# Swapping side chains on a minibinder for a glyoxalase superfamily protein

The target was a glyoxalase superfamily protein from Brevundimonas aveniformis.

Target sequence: MTDWYARPIFAVADVPVALAYYVDRLGFTCDWSFDEAGVTFVAQVSRAGCEIILGSQWPDRNGQSTLFVSLDLPVLEALRDELETRKVDIEAGWWGYDLMIVADPDGNRLYFPYPNAEVVEAS

Starting minibinder: GRVVKPDGVVEYELTPERDEKDGLTRYVLRIAFSESPNLDGAVRRTFSSNDKRLAERVRDAVEELAREVPMKELPAVVRNRILEILFR

Predicted starting complex, target first:
Amino acid sequence: MTDWYARPIFAVADVPVALAYYVDRLGFTCDWSFDEAGVTFVAQVSRAGCEIILGSQWPDRNGQSTLFVSLDLPVLEALRDELETRKVDIEAGWWGYDLMIVADPDGNRLYFPYPNAEVVEAS
Amino acid sequence: GRVVKPDGVVEYELTPERDEKDGLTRYVLRIAFSESPNLDGAVRRTFSSNDKRLAERVRDAVEELAREVPMKELPAVVRNRILEILFR
């Protein structure tokens, strides 16, 4: 096997709460979930090939992850419109180019760079 | 599925369940481990996936471990094996 396969793990305090946010507000799908005695402690969400594992087994790491997600400009602008319609808080950022930044309830962040340095509107 | 052991019983069942909100089928594996044949005091786990092959792989691992691992250790060993499968 010559290809690497990677999935970030985002630590979250409450997996059911984070799942609902990713699915209902950010438009992800829940790929799988695993519970102990009716309490889900780990799950995977995905959207358009972006896969994220959400887990509550590492509470000292809650909210500390950042994931860089590169999209073609038309896709990125469509996503921004969708998130604004769902009243998701969008932060503007800079990392050598403009960023749209979206945080989950624990503070884990998705960074979406703009490929042509267009200014990101404040929400 | 059911594995009867000298030190207890493991029951597991994989069922397809349609989510009416999105029309997707999810494959739900319910697992019970008990030292009692009537499942009194059972330790219970649920795994759910939209991928049938993944759910079947997890089910097969549960069956394999149920035959090999003493009941006292089995819930922890199964949890760790399932996590290994999911994190691959």

Every structure and outcome here was computed, so the verdicts reflect predictions about the interface and not measured affinities.

## Candidate 1: F87A

Swapping F87 in the binder's second helix for alanine was predicted to leave binding about the same. The phenylalanine had rested against target V42, I53 and W58. Alanine gave up that packing but kept the backbone hydrogen bond to target R7, and a few other contacts faded, including binder L54 against target W32. The ring was apparently less important than its contacts suggested. The starting design remained the current lead.

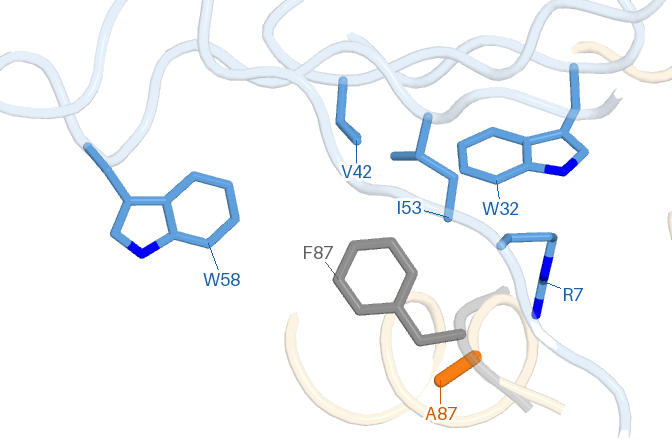
F87A near target R7, W32, V42, I53 and W58, with the old side chain in gray, the new one in orange and target residues in blue. The close-ups each come from a single predicted structure, whose polar contacts are dashed; only those that persist from model to model count as bonds in the text.

## Candidate 2: L83M

The predicted effect of L83M, also in the second helix, was neutral. Leucine lay against target F34 and F41, and the longer, more flexible methionine kept both while reaching target V42. Either side chain seemed to suit this hydrophobic patch, and the swap was not kept.

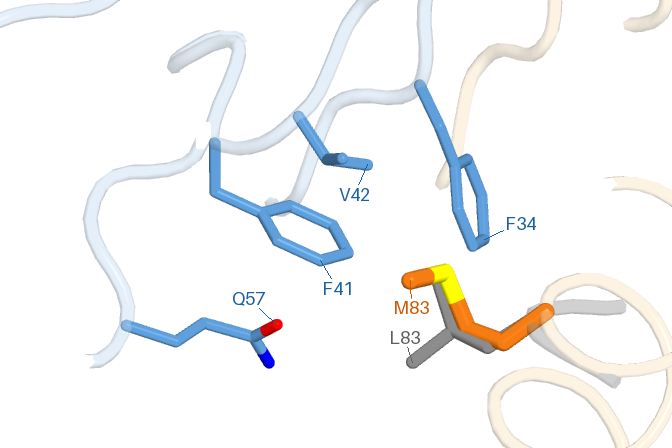
L83M with target F34, F41, V42 and Q57.

## Candidate 3: L86E

L86E, near the end of the second helix, was predicted to impair binding severely. Leucine had packed against target W32 while its backbone hydrogen-bonded to target R7. Glutamate still touched W32 and even formed a hydrogen bond with it, but the link to R7 disappeared. So did the bond from binder R88 to R7, along with the packing of binder L54 on target W32 and binder F87 on target V42.

A carboxylate is costly to pull out of water, and the new hydrogen bond probably could not repay that cost in such nonpolar surroundings. The current lead stayed.

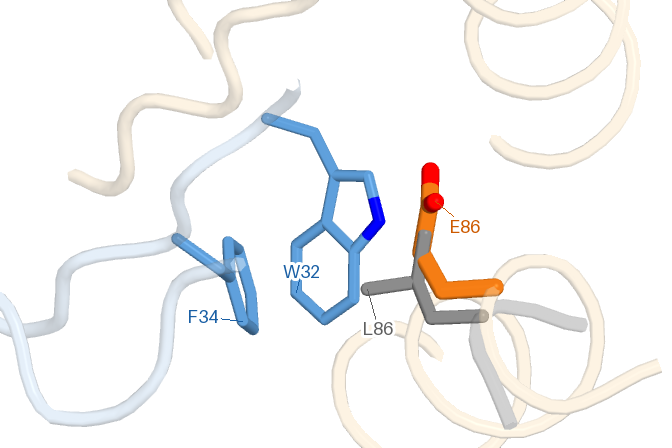
L86E beside target W32 and F34.

## Candidate 4: R53K

In the binder's first helix, R53K made no real difference to predicted binding. Neither arginine nor lysine made steady contact with the target, and the positive charge was preserved. Neighboring binder L54 lost its contact with target W32, with no evident penalty. The swap was left behind.

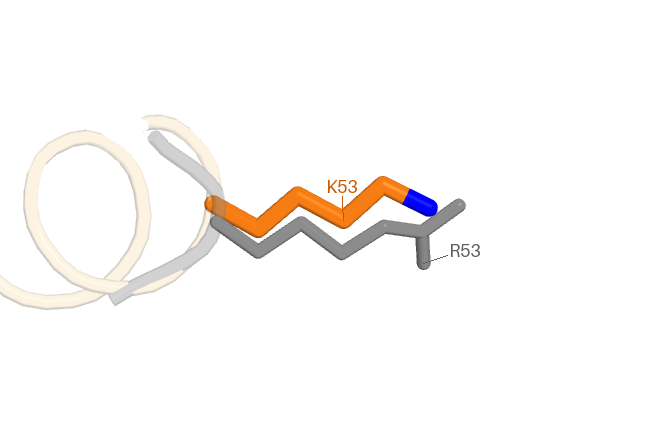
R53K, with no target residue close enough to be drawn.

## Candidate 5: F47L

F47L was predicted to improve binding. This position sits on the binder's fourth strand, which pairs with a target strand through backbone hydrogen bonds. Phenylalanine had packed against target W32 and F34, whereas leucine packed only against F34.

The contacts alone do not explain the gain. One possibility is that a smaller, still hydrophobic side chain let the target's aromatic rings settle more comfortably against the binder. This candidate became the current lead.

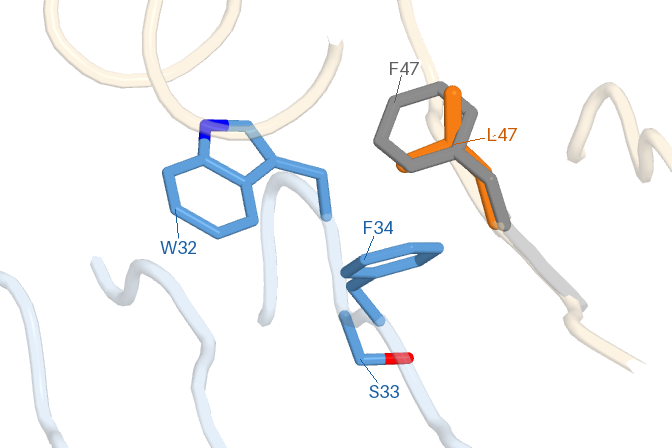
F47L alongside target W32, S33 and F34.

## Candidate 6: I82L

Changing I82 to leucine in the second helix was predicted to destabilize the complex. Both residues touched target F34, but the neighbors suffered: binder L83 lost its packing with target F34 and F41, and binder L86 lost its contact with F34. Isoleucine and leucine have the same atoms but branch at different points, so the altered shape may have disturbed how the helix sat on these rings. The current lead kept I82.

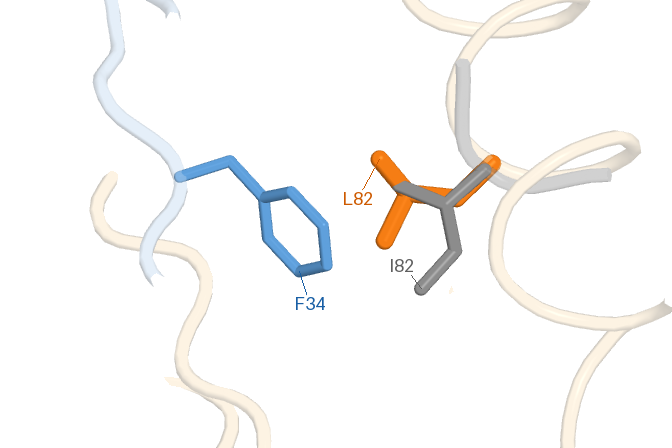
I82L next to target F34.

## Candidate 7: R45T

R45T, on the fourth strand, was predicted to leave the complex about as stable as before. Arginine had packed against target F34 and E36 and formed a salt bridge with E36. Threonine retained only the F34 contact, while binder R79 picked up packing on that same ring. The salt bridge looked dispensable, perhaps because an exposed charge pair gains little over being surrounded by water. The swap was not adopted.

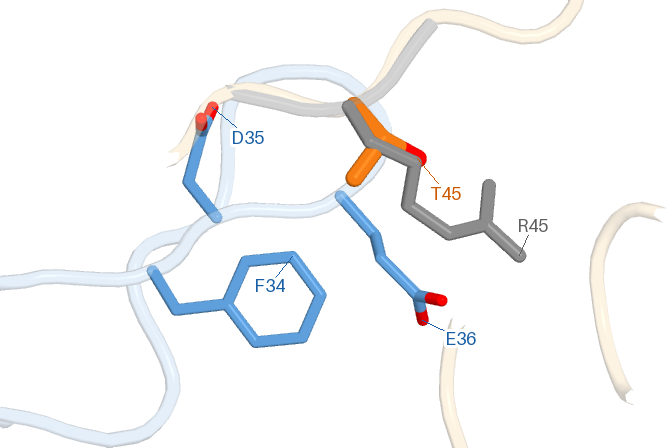
R45T with target F34, D35 and E36.

## Candidate 8: L47A

Trimming the fourth strand's L47 to alanine had a negative predicted effect. Alanine still touched target F34, as leucine had, but the salt bridge between binder R45 and target E36 was lost. That loss is an unconvincing explanation by itself, since R45T had removed the same bridge without harm. More likely, a methyl group left too much empty space between the strand and its surroundings. Leucine stayed.

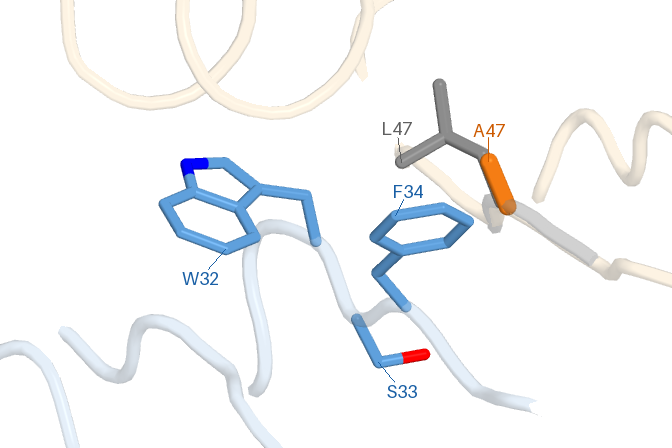
L47A alongside target W32, S33 and F34.

## Candidate 9: L54Y

L54Y, in the first helix, was predicted to destabilize the complex sharply. Leucine and tyrosine both packed against target W32, so the contacts offer no clear cause. The rigid ring and its hydroxyl may have been hard to accommodate beside the tryptophan, or within the binder's own fold. The current lead was unchanged.

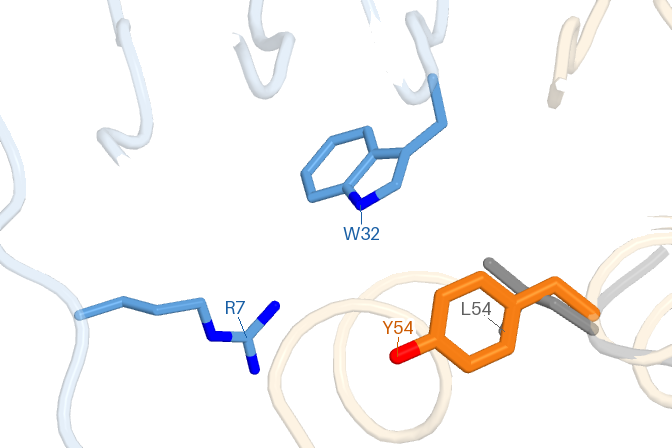
L54Y near target R7 and W32.

## Candidate 10: F87Y

With F87Y at the end of the second helix, predicted binding held steady. Tyrosine preserved the backbone hydrogen bond to target R7 and the packing against target V42 and I53, although it lost the contact with target W32 that phenylalanine made in the current lead. Together with the alanine result, this suggested a permissive position. F87 was retained.

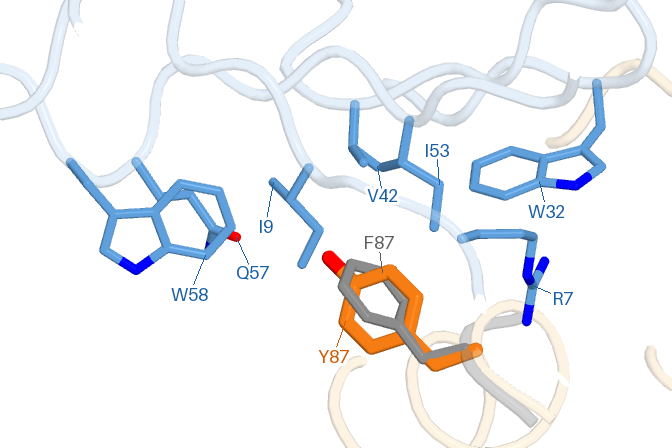
F87Y among target R7, I9, W32, V42, I53, Q57 and W58.

## Candidate 11: L83M

L83M came up again, now in a binder carrying L47, and its predicted effect was again neutral. This time the second-helix methionine kept target F41 but traded target F34 for V42. Moving the contact from one hydrophobic partner to another appeared to be an even exchange, and the current lead kept its leucine.

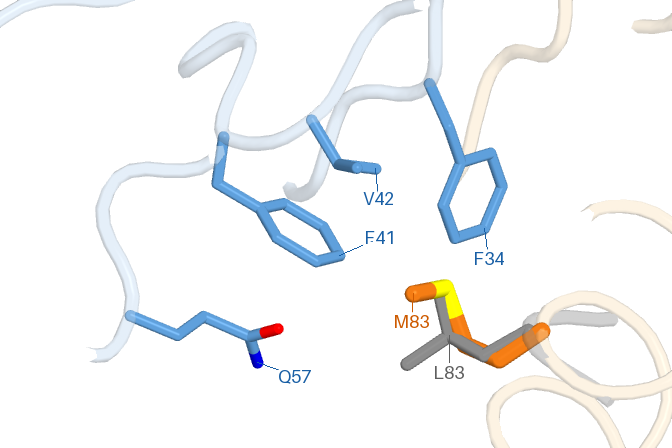
L83M in the binder carrying L47, with target F34, F41, V42 and Q57.

## Candidate 12: R45M

The predicted effect of R45M on the fourth strand was positive. Methionine could not form arginine's salt bridge with target E36, but it maintained the packing against both F34 and E36. Next door, binder T46 gained packing on target D35 and lost a hydrogen bond to it, though their backbones stayed paired.

The useful part of arginine may have been its long hydrocarbon stem. Methionine offers similar reach without a charge to keep solvated, whereas threonine, which had brought no gain, was too short to pack on E36. This candidate became the current lead, carrying both F47L and R45M.

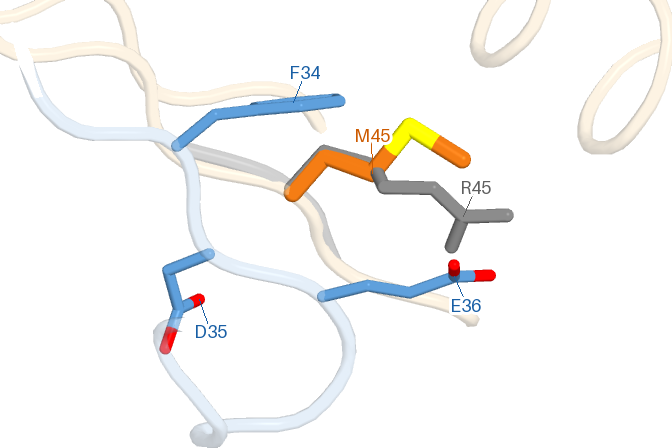
R45M with target F34, D35 and E36.

## Candidate 13: L47S

Putting serine in place of L47 on the fourth strand was predicted to impair binding. In the current lead, leucine only grazed target W32, S33 and F34, and serine brushed just S33 and F34. Elsewhere, binder L54 came away from target W32 and binder L86 from target F34, although binder F87 gained contact with W32.

Leucine may therefore have mattered mostly as support for the surrounding packing. That would fit the whole series, with alanine and serine too small and phenylalanine somewhat too bulky. L47 remained in place.

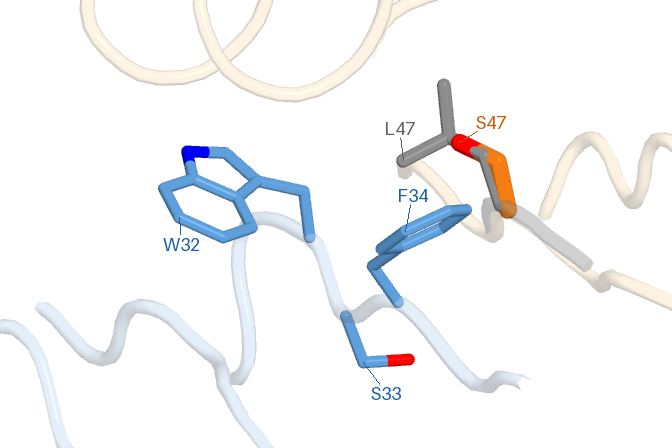
L47S alongside target W32, S33 and F34.

## Candidate 14: N50R

N50R, in the loop after the fourth strand, was predicted to neither improve nor impair binding. Asparagine had packed against target D31, while arginine lay against target T29 and formed no salt bridge with the nearby aspartate. Both kept the backbone hydrogen bond with D31, which may be this position's main contribution. The swap was not carried forward.

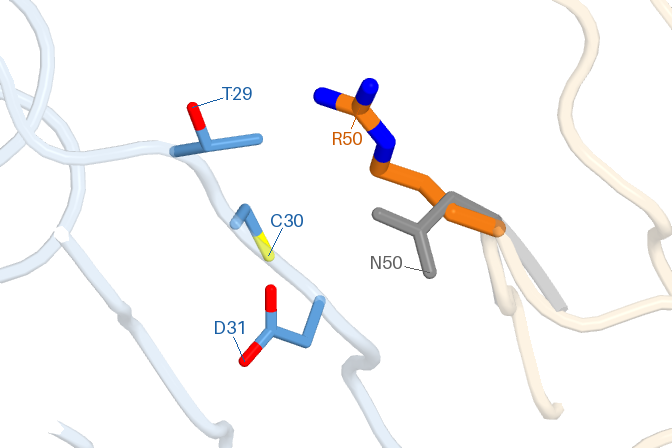
N50R beside target T29, C30 and D31.

## Candidate 15: L54M

Predicted stability was essentially unchanged by L54M in the first helix. Methionine packed against target W32 just as leucine had, and binder F87 also gained contact with that ring. Set against the tyrosine result, this suggested room for a flexible, nonpolar chain but not for a bulky ring with a polar tip. The current lead kept L54.

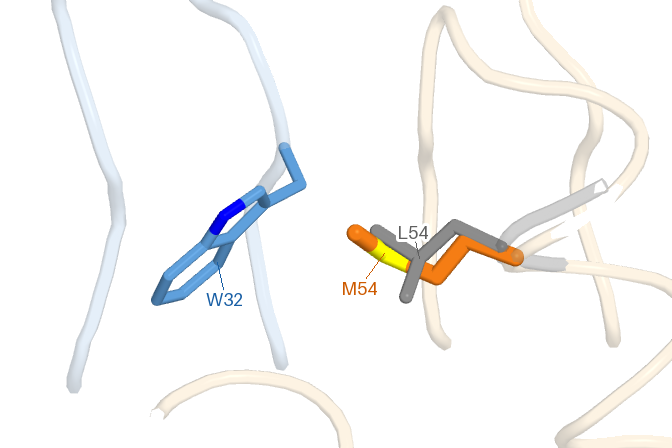
L54M next to target W32.

## Candidate 16: F87L

F87L, at the end of the second helix, had no appreciable predicted effect. Leucine kept the backbone hydrogen bond to target R7 and the contact with target I53, while exchanging target V42 for W32. The backbone bond had survived every swap at this position, which may explain why the side chain mattered so little. The current lead stood.

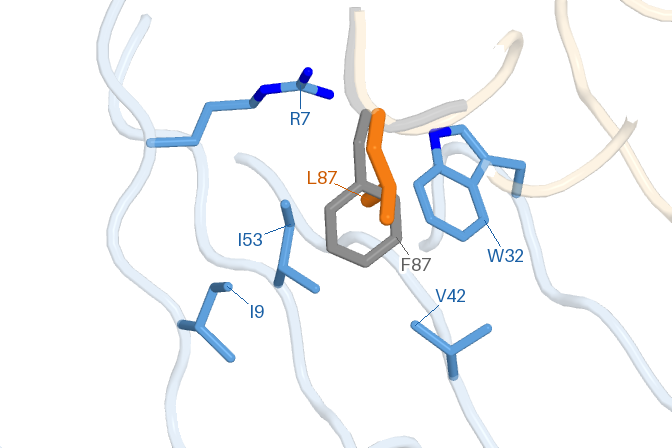
F87L among target R7, I9, W32, V42 and I53.

## The final design

The best design overall was candidate 12, which combined F47L and R45M. It was predicted to bind far better than the starting minibinder, and its interface was modelled with confidence.

Final sequence: GRVVKPDGVVEYELTPERDEKDGLTRYVLRIAFSESPNLDGAVRMTLSSNDKRLAERVRDAVEELAREVPMKELPAVVRNRILEILFR

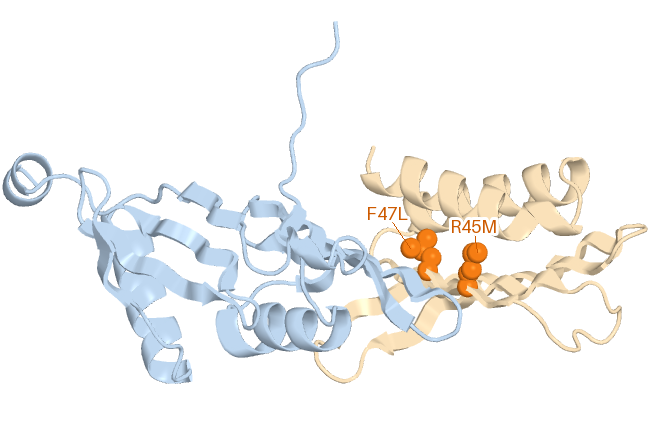
The final complex, with the target in pale blue, the binder in pale orange and the side chains that differ from the start as orange spheres.

## What this target wants from a binder

The predictions favored a binder that paired with the target's strand and covered the aromatic side chains along it. Binder R44, T46, S48 and N50 made backbone hydrogen bonds with target A37, D35, S33 and D31, respectively, while the backbone of binder residues 86 to 88 held target R7. Binder R26 also bonded to the backbone of target C30, and binder K21 and R79 formed salt bridges with target D24 and E36, though those three binder positions were never varied.

Around target W32, F34 and F41, the models preferred nonpolar, nonaromatic side chains of the right shape. On the binder, that meant methionine at 45, leucine at 47, isoleucine at 82, leucine at 86, and either leucine or methionine at 54 and 83. Positions 50, 53 and 87 tolerated the swaps tried there.

The predictions argued most strongly against glutamate at binder position 86 and tyrosine at 54, both beside target W32. They also disfavored leucine at 82, and either small residues or the original phenylalanine at 47. On this surface, a well-fitted hydrophobic side chain appeared to be worth more than an added contact or the salt bridge at position 45.